The starting design is an 88-residue minibinder, made of an N-terminal loop and two helices, modelled against a STAS domain-containing protein from Nocardioides.

Target sequence: MHEPSPLPTLLKISLVPDAPYLFLDLGGELDLSGVGEVPMHAYADRRDITTVLVDLGELTFCDATGLRTLLSFQHAQEELGRTVSVVRASPVVWRLMRICGLTERLEFTPQLDTAV

Starting design: SDFPDDVRLPINGEIFEQLVEFNRENRREMDRMKERIRRELERLYEEDDEESEEERERLELQLAWIEHLQRKQRGMLEQFYEELLRNQ

Structure prediction before any mutation:
Amino acid sequence: MHEPSPLPTLLKISLVPDAPYLFLDLGGELDLSGVGEVPMHAYADRRDITTVLVDLGELTFCDATGLRTLLSFQHAQEELGRTVSVVRASPVVWRLMRICGLTERLEFTPQLDTAV
Amino acid sequence: SDFPDDVRLPINGEIFEQLVEFNRENRREMDRMKERIRRELERLYEEDDEESEEERERLELQLAWIEHLQRKQRGMLEQFYEELLRNQ
């Protein structure tokens, strides 16, 4: 019998404040199983944070629930007076976001990699 | 226009059709990757040294990863279809 699912940790989250930035890195799979782990009001008491930078380059999977979670996070952070920008996404997640019209809503910064 | 509890994705019929095609393209790409891995595994099984064993283990893990992702992807279109219906 092959191992059915090799991932014990489906969503990996790294959240690091370095004013004026808050860095959020998401890896693995963003779906219903990981939604509750995304901290909607992260560092809400830090008034020196003005910009949230989100790195999705290590996400290997995202579905409709995952996309809604990203929009909810953006909304929650914007209510704190912050801007939210996605600075990187894996190719498959980037295409999904573009198809769903989210690249305009999430201030997507072009990746600097020159992959051909 | 309310934001009571759910953020809605702007999925319409045109976007859903693009998501169907996206899903098909990803499935084909993953199938091609699995075929390449299976061919390499067949080649490595004809060798019996320790370096080949390590590489076989890596490839088997990668194959299990792709199959896992394919399983999850089968449910993705259903989610987006539900989003399409909710936007009515």
């Amino acid at each position: 019998m092959h191992e059915p699912s090799p991932l014990p940790t489906l969503l990996k989250i790294s959240l690091v404040p370095d004013a004026p930035y808050l860095f959020l890195d998401l890896g693995g799979e963003l779906d219903l199983s990981g939604v509750g782990e995304v901290p909607m009001h992260a560092y809400a008491d830090r008034r020196d944070i003005t910009t949230v930078l989100v790195d999705l380059g290590e996400l290997t999977f995202c579905d409709a629930t995952g996309l809604r979670t990203l929009l909810s996070f953006q909304h929650a952070q914007e209510e704190l007076g912050r801007t939210v920008s996605v600075v990187r996404a894996s190719p498959v997640v980037w295409r999904l976001m573009r198809i769903c019209g989210l690249t305009e809503r999430l201030e997507f910064t072009p990746q600097l990699d020159t992959a051909v | 226009s309310d934001f009571p509890d759910d953020v809605r994705l702007p999925i319409n019929g045109e976007i859903f059709e693009q998501l169907v095609e996206f899903n098909r393209e990803n499935r084909r790409e993953m199938d091609r990757m699995k075929e390449r891995i299976r061919r390499e595994l067949e080649r490595l099984y004809e060798e019996d040294d320790e370096e080949s064993e390590e590489e076989r283990e890596r490839l088997e893990l990668q194959l299990a990863w792709i199959e896992h992702l394919q399983r999850k992807q089968r449910g993705m279109l259903e989610q987006f279809y539900e989003e399409l219906l909710r936007n009515q």

The binder's loop and first helix lie against a largely hydrophobic, helical face of the target that includes Leu67, Leu71, Leu96, Ile99 and Cys100. Its second helix runs over target loops bearing Glu29, Asp31, Phe61 and Asp63 and continues to that same face. Every structure and every change in binding described here is a computational prediction, unconfirmed by measurement. Each trial makes substitutions in the parent, the best binder so far, which is initially the starting design.

## Trial 1: positions 22 and 72

The substitutions p.Phe22Met/p.Lys72Trp affect both helices. Phe22 packs against target Val92, Arg95, Leu96 and Ile99, while Lys72 lies on target Phe61 and forms salt bridges with target Glu29 and Asp31. Set against the parent, the variant is predicted to bind far more weakly. No reliable pose emerges. Tryptophan cannot form those salt bridges and methionine lacks the ring's broad surface, so either could be responsible.

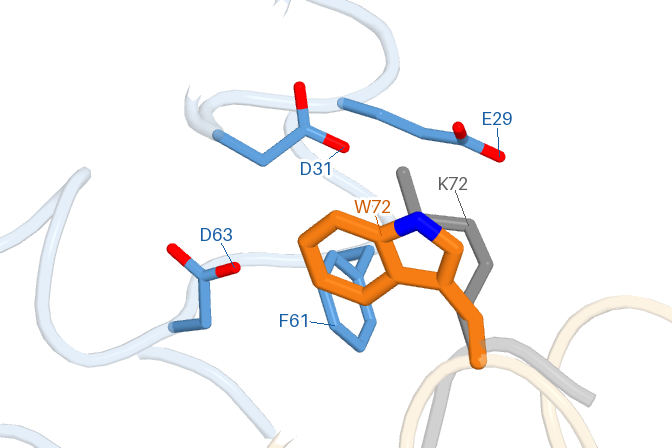
The p.Lys72Trp substitution is overlaid on the parent's pose, with the old side chain gray, the new one orange, and target Glu29, Asp31, Phe61 and Asp63 blue. Here and below, any dashes link polar atoms that lie close in one sampled model; the text follows the consensus of the predictions, so the two can differ.

## Trial 2: positions 9 and 29

In p.Leu9Tyr/p.Glu29Val, the loop leucine being replaced rests on target Ala64, Leu67 and Arg68; the binder's own Glu29 has no steady target contact. The predicted effect on affinity is strongly detrimental. The variant cannot be placed with confidence, perhaps because tyrosine is too bulky for the leucine's site.

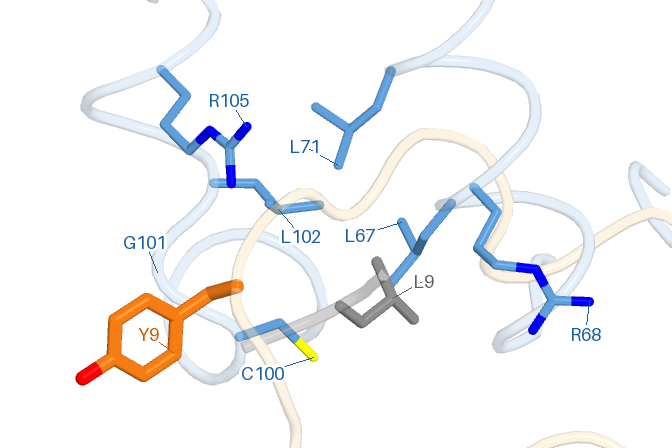
The p.Leu9Tyr substitution is overlaid on the parent's pose near target Leu67, Arg68 and Leu71.

## Trial 3: positions 15 and 65

The p.Ile15Ser/p.Trp65Thr variant replaces residues that touch target Ile99 and Pro6, respectively. Here, modelled binding gets much worse. Its pose is uncertain, but both side chains shrink and become more polar, which plausibly sacrifices hydrophobic burial.

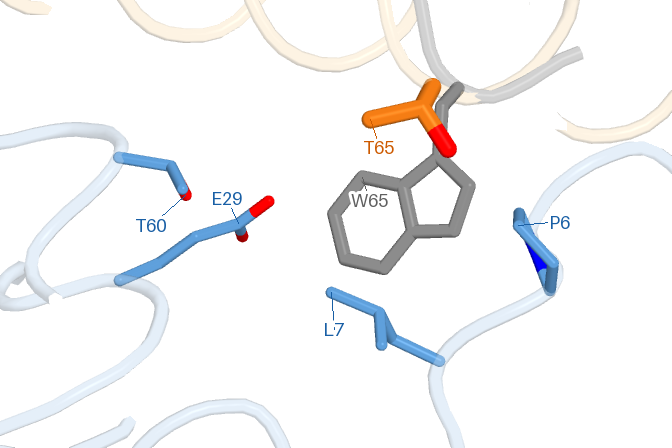
The p.Trp65Thr substitution is overlaid on the parent's pose near target Pro6, Leu7, Glu29 and Thr60.

## Trial 4: positions 9 and 71

With p.Leu9Phe/p.Arg71Lys, the leucine against target Ala64, Leu67 and Arg68 changes again, alongside an arginine without a steady target partner. The variant is expected to bind much less strongly. It has no dependable pose. Since the arginine substitution is conservative and both aromatics at position 9 accompany large losses, the site probably has little room for a ring.

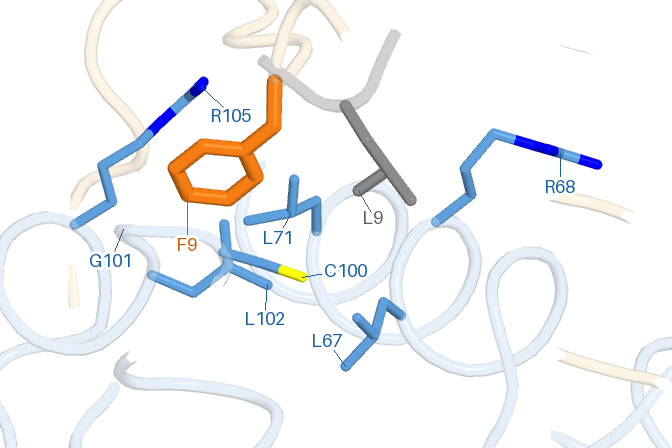
The p.Leu9Phe substitution is overlaid on the parent's pose near target Leu67, Arg68 and Leu71.

## Trial 5: positions 72 and 79

The pair p.Lys72Asn/p.Gln79Phe replaces the lysine bridging target Glu29 and Asp31 and a glutamine that hydrogen-bonds to target Asp63 and the Ala64 backbone. Compared with the parent, computed binding is greatly inferior. The model settles on no convincing arrangement. Asparagine is uncharged and phenylalanine cannot make the glutamine's hydrogen bonds, so two polar anchors may be lost together.

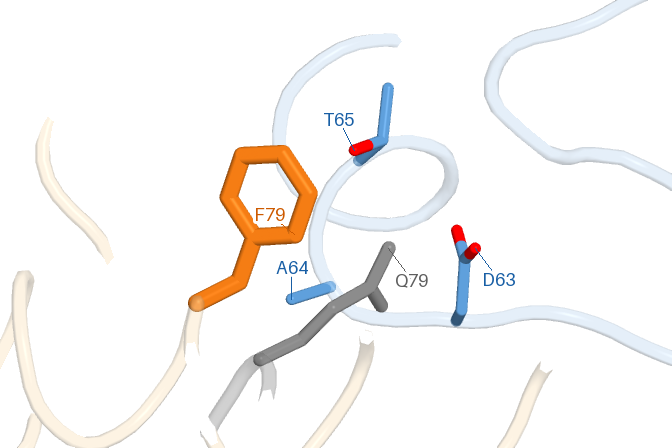
The p.Gln79Phe substitution is shown with target Asp63, Ala64 and Thr65.

## Trial 6: positions 68 and 72

In p.His68Tyr/p.Lys72Arg, both original residues engage target Glu29, the histidine by a hydrogen bond and the lysine by a salt bridge. The expected effect on affinity is detrimental. Tyr68 keeps the hydrogen bond and adds target Pro8; Arg72 keeps the salt bridges and the Phe61 contact but no longer packs against target Glu29. The larger side chains may fit less well, although such similar contacts do little to explain the loss.

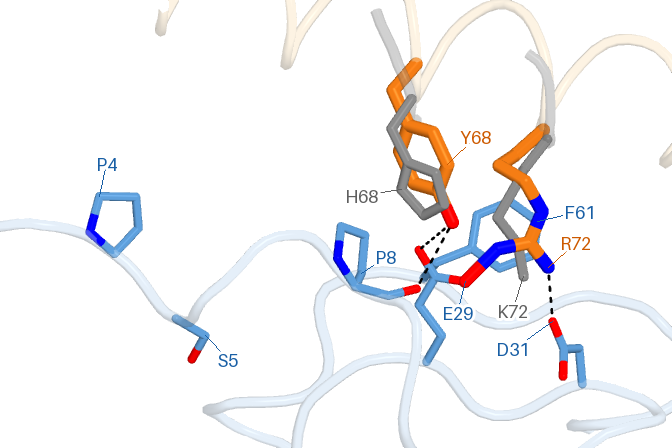
The p.His68Tyr/p.Lys72Arg substitutions are shown with target Pro8, Glu29, Asp31 and Phe61.

## Trial 7: positions 26 and 76

The p.Asn26Leu/p.Met76Ala variant replaces an asparagine hydrogen-bonded to target Arg95 and a methionine lying on target Phe61 and Asp63. Predicted binding stays about where it was, and the parent is retained. Leu26 meets target Val92 instead, and Ala76 still touches both of the methionine's partners. Binder Gln73 gains target Phe61, Gln79 bonds to the target's Thr65 backbone, and Phe80 reaches target Asp63. These additions may offset what is removed.

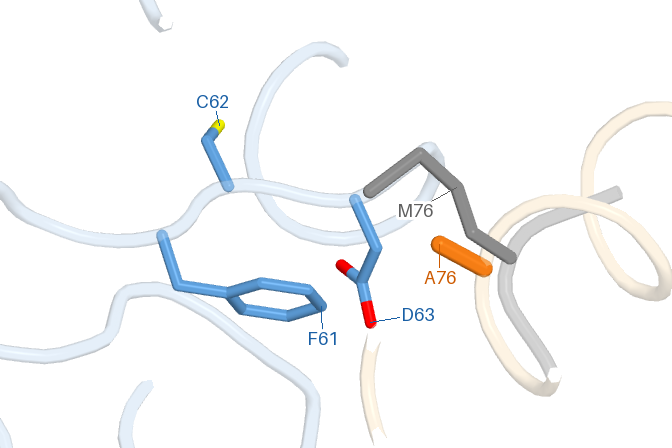
The p.Met76Ala substitution is shown with target Phe61, Cys62 and Asp63.

## Trial 8: positions 18 and 80

Of the residues changed by p.Gln18Met/p.Phe80Ala, Gln18 only grazes target Ile99, whereas Phe80 sits among target Ala64, Leu67, Leu96 and Cys100. The variant is predicted to bind far less strongly. No trustworthy pose results. Removing the ring probably leaves a cavity in the hydrophobic centre of the interface, though that substitution is not tested alone.

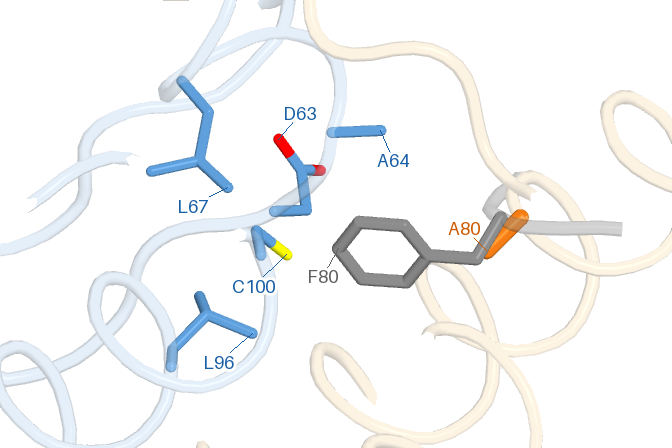
The p.Phe80Ala substitution is overlaid on the parent's pose near target Ala64, Leu67, Leu96 and Cys100.

## Trial 9: positions 15 and 29

The substitutions p.Ile15Met/p.Glu29Ser alter the isoleucine on target Ile99 and the binder glutamate that lacks a steady partner. Against the parent, modelled binding is markedly inferior. The pose is unresolved. Methionine preserves hydrophobicity, so isoleucine's branched shape may matter; alternatively, serine may weaken the first helix, as valine could in trial 2.

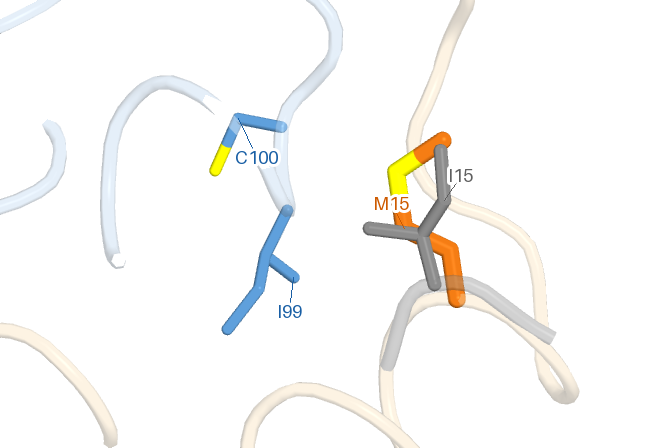
The p.Ile15Met substitution is overlaid on the parent's pose near target Ile99 and Cys100.

## Trial 10: positions 65 and 79

In p.Trp65Tyr/p.Gln79Glu, the outgoing tryptophan touches target Pro6 and the glutamine bonds to target Asp63 and the Ala64 backbone. Essentially no effect on affinity is expected, so the parent stands. Tyr65 hydrogen-bonds to target Glu29 and Thr60. Glu79 bonds to the backbone of target Ala64 and Thr65 but brings a like charge close to Asp63. The new bonds and the repulsion may roughly cancel.

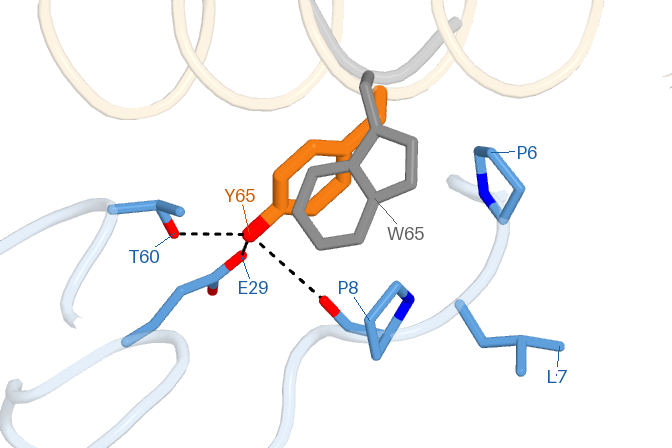
The p.Trp65Tyr substitution is shown with target Pro6, Glu29 and Thr60.

## Trial 11: positions 22 and 83

The pair p.Phe22Ala/p.Glu83Asp shortens the phenylalanine against target Val92, Arg95, Leu96 and Ile99 and the glutamate paired with target Arg68. In this case, computed binding gets worse. Without a credible pose, the cause is open: alanine probably leaves the hydrophobic patch uncovered, and aspartate may fall short of the arginine.

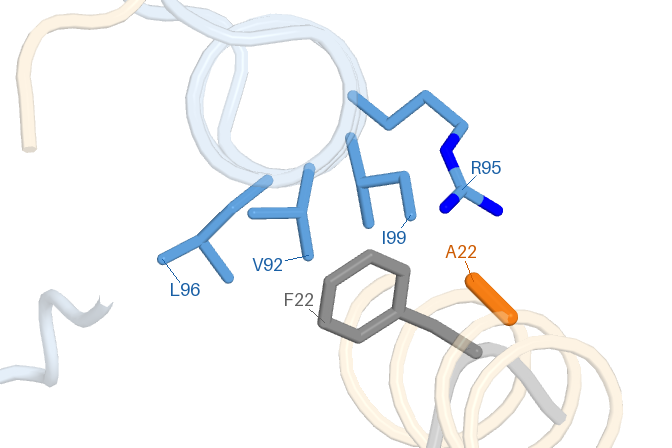
The p.Phe22Ala substitution is overlaid on the parent's pose near target Val92, Arg95, Leu96 and Ile99.

## Trial 12: positions 22 and 65

The p.Phe22Val/p.Trp65Ile variant exchanges the aromatics beside target Leu96 and Pro6, respectively, for branched aliphatic residues. It is expected to bind much less strongly. Its placement is uncertain. Methionine, alanine and valine at position 22 all accompany losses, suggesting that the ring itself matters, although each comes with another substitution.

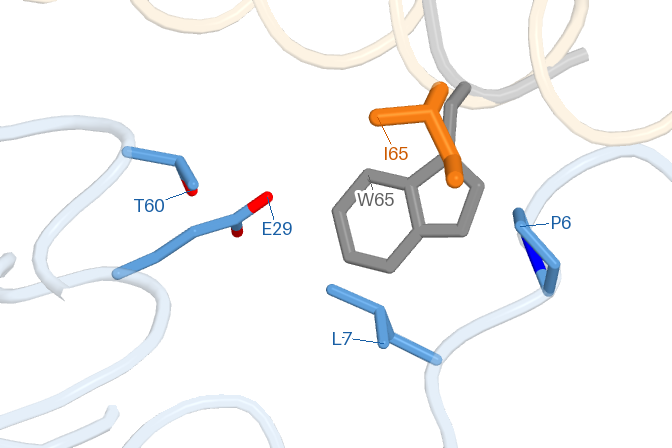
The p.Trp65Ile substitution is overlaid on the parent's pose near target Pro6, Leu7, Glu29 and Thr60.

## Trial 13: positions 61 and 62

In p.Leu61Gln/p.Gln62Trp, the original leucine just brushes target Pro6 and the original glutamine has no steady contact. Set against the parent, the variant has superior predicted binding and becomes the new parent. Gln61 packs against target Pro6, while Trp62 finds no regular partner. A polar side chain may suit this edge of the interface, but the contacts explain little and neither substitution can be credited alone.

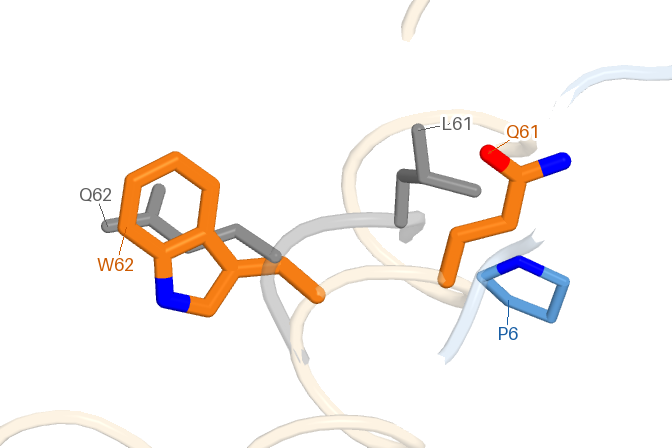
The p.Leu61Gln/p.Gln62Trp substitutions are shown with target Pro6.

## Trial 14: positions 61 and 86

The substitutions p.Gln61Met/p.Arg86Ser replace the glutamine on target Pro6 and an arginine lying near the like-charged target Arg68. The computed effect on affinity is severely detrimental. No firm pose is obtained. Removing a repulsion would ordinarily help, which casts suspicion on the loss of the amide at position 61.

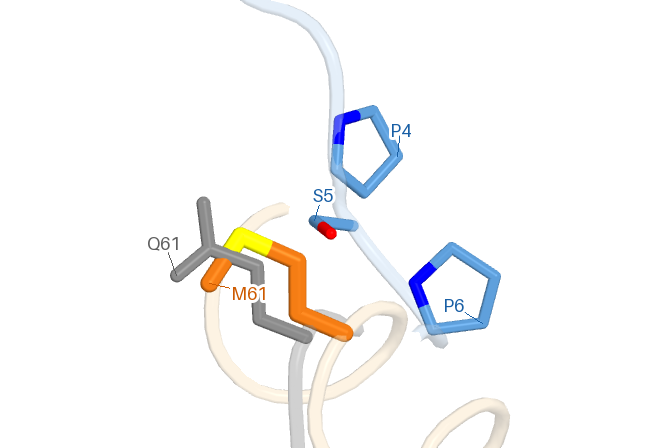
The p.Gln61Met substitution is shown with target Pro4, Ser5 and Pro6.

## Trial 15: positions 76 and 79

With p.Met76His/p.Gln79Asn, the methionine on target Phe61 and Asp63 changes together with the glutamine bonded to target Asp63 and Ala64. Predicted binding gets worse. His76 adds a bond to the target's Cys62 backbone, and Asn79 bonds to target Ala64 and Thr65 but no longer to Asp63. Binder Phe80 and Glu83 also gain contacts. Extra hydrogen bonds need not repay the cost of burying polar groups, which may explain the result.

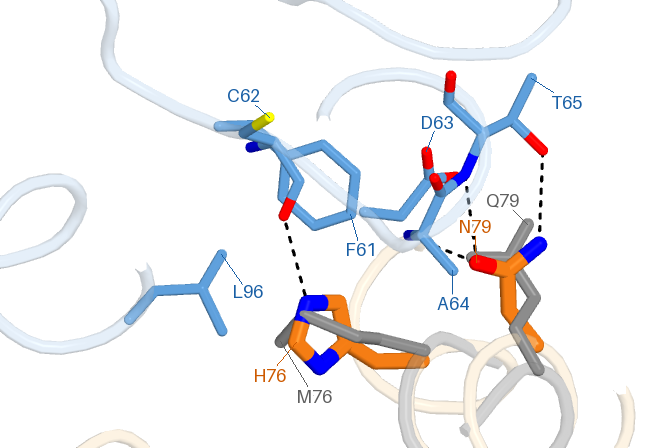
The p.Met76His/p.Gln79Asn substitutions are shown with target Phe61, Cys62, Asp63, Ala64 and Thr65.

## Trial 16: positions 19 and 61

The p.Leu19Phe/p.Gln61Met variant replaces a leucine against target Ile99 and Cys100 and the glutamine on target Pro6. It is predicted to bind far less strongly. Again, the pose is unreliable. Phenylalanine may crowd the hydrophobic face, but Met61 is shared with trial 14 and could account for both losses.

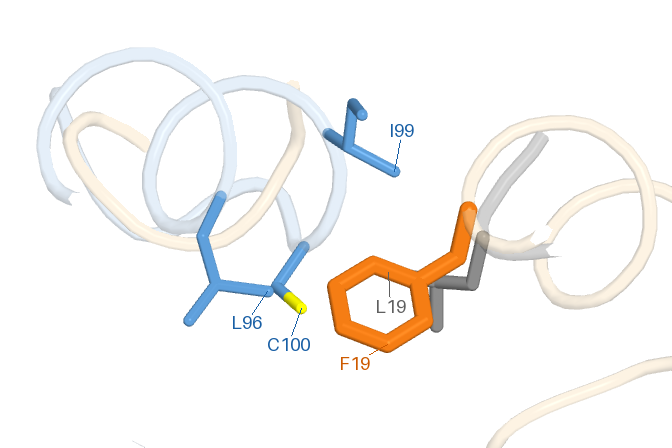
The p.Leu19Phe substitution is overlaid on the parent's pose near target Leu96, Ile99 and Cys100.

## Trial 17: positions 4 and 65

In p.Pro4Leu/p.Trp65Arg, the binder's proline rests on target Arg68, and the tryptophan, in the current parent, lies on target Leu7 and Thr60. Compared with that parent, modelled binding is superior, and both substitutions are carried forward. Leu4 makes only glancing contact with target Ser72, whereas Arg65 forms a salt bridge with target Glu29. Added positive charge at this acidic loop is a plausible reason, though the leucine may contribute.

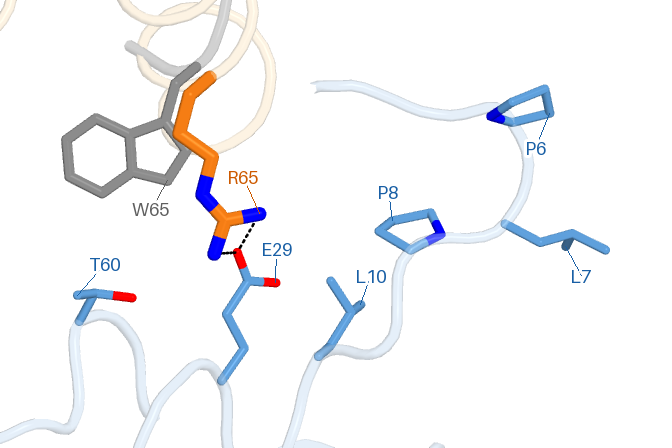
The p.Trp65Arg substitution is shown with target Leu7, Glu29 and Thr60.

## Trial 18: positions 37 and 73

The pair p.Ile37His/p.Gln73Gly changes an isoleucine without steady target contact and a glutamine against target Phe61. No appreciable effect on affinity is expected, and the parent is kept. His37 remains uninvolved and Gly73 scarcely reaches target Phe61. New hydrogen bonds, from the binder's Val7 backbone to target Arg68 and from binder Gln79 to target Thr65, may compensate.

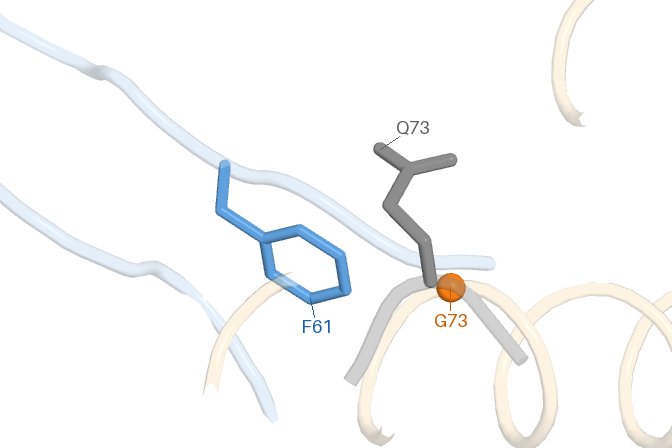
The p.Gln73Gly substitution is shown with target Phe61.

## Trial 19: positions 46 and 66

Neither residue replaced in p.Glu46Arg/p.Ile66Tyr has a steady target partner. Computed binding stays about where it was, leaving the parent unchanged. Arg46 and Tyr66 likewise make no lasting contact, which probably explains why a charge reversal and an added ring are tolerated.

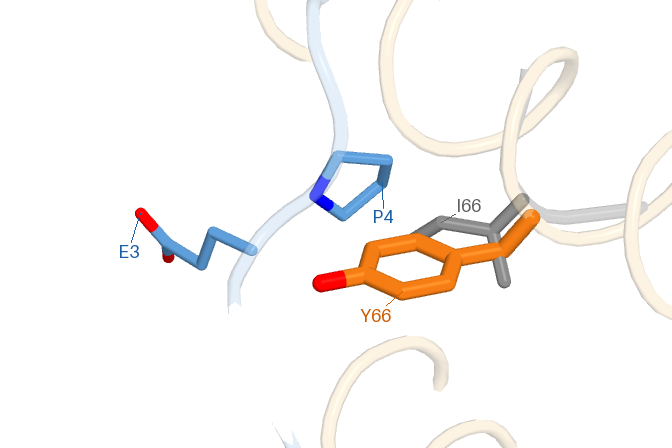
The p.Ile66Tyr substitution is shown with target Glu3 and Pro4.

## The resulting design and the target's preferences

The best design is that of trial 17, carrying p.Pro4Leu/p.Leu61Gln/p.Gln62Trp/p.Trp65Arg. It is predicted to bind far better than the starting design, with a confidently modelled interface in which Gln61 now lies on target Pro4.

Final sequence: SDFLDDVRLPINGEIFEQLVEFNRENRREMDRMKERIRRELERLYEEDDEESEEERERLEQWLARIEHLQRKQRGMLEQFYEELLRNQ

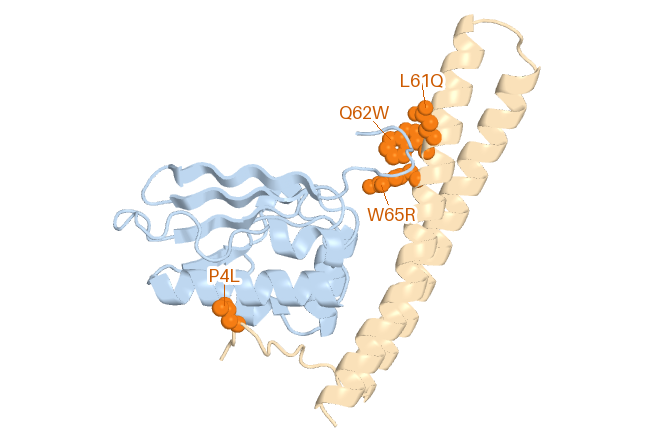
The whole final complex is shown with the target pale blue, the binder pale orange, and side chains that differ from the start as orange spheres.

Because substitutions come in pairs, preferences at single positions remain inferences. Over the target's hydrophobic face, the predictions favor phenylalanines at binder positions 22 and 80, flanked by aliphatic Leu9, Ile15 and Leu19. At the acidic loop bearing target Glu29 and Asp31, they favor binder Arg65, His68 and Lys72, which supply positive charge and hydrogen bonds. They also favor glutamine at binder position 79 for target Asp63 and the adjacent backbone, glutamate at 83 for target Arg68, and Gln61, introduced with Trp62, beside the target's N-terminal prolines.

Binder positions 26, 37, 46, 66, 73 and 76 appear more permissive, at least for the replacements that leave predicted binding unchanged. The predictions argue against shrinking either central phenylalanine, placing rings at positions 9 or 19, removing the charge at 72, or using methionine at 61. They favor preserving the fit of the hydrophobic centre while matching charge and polarity around its edge.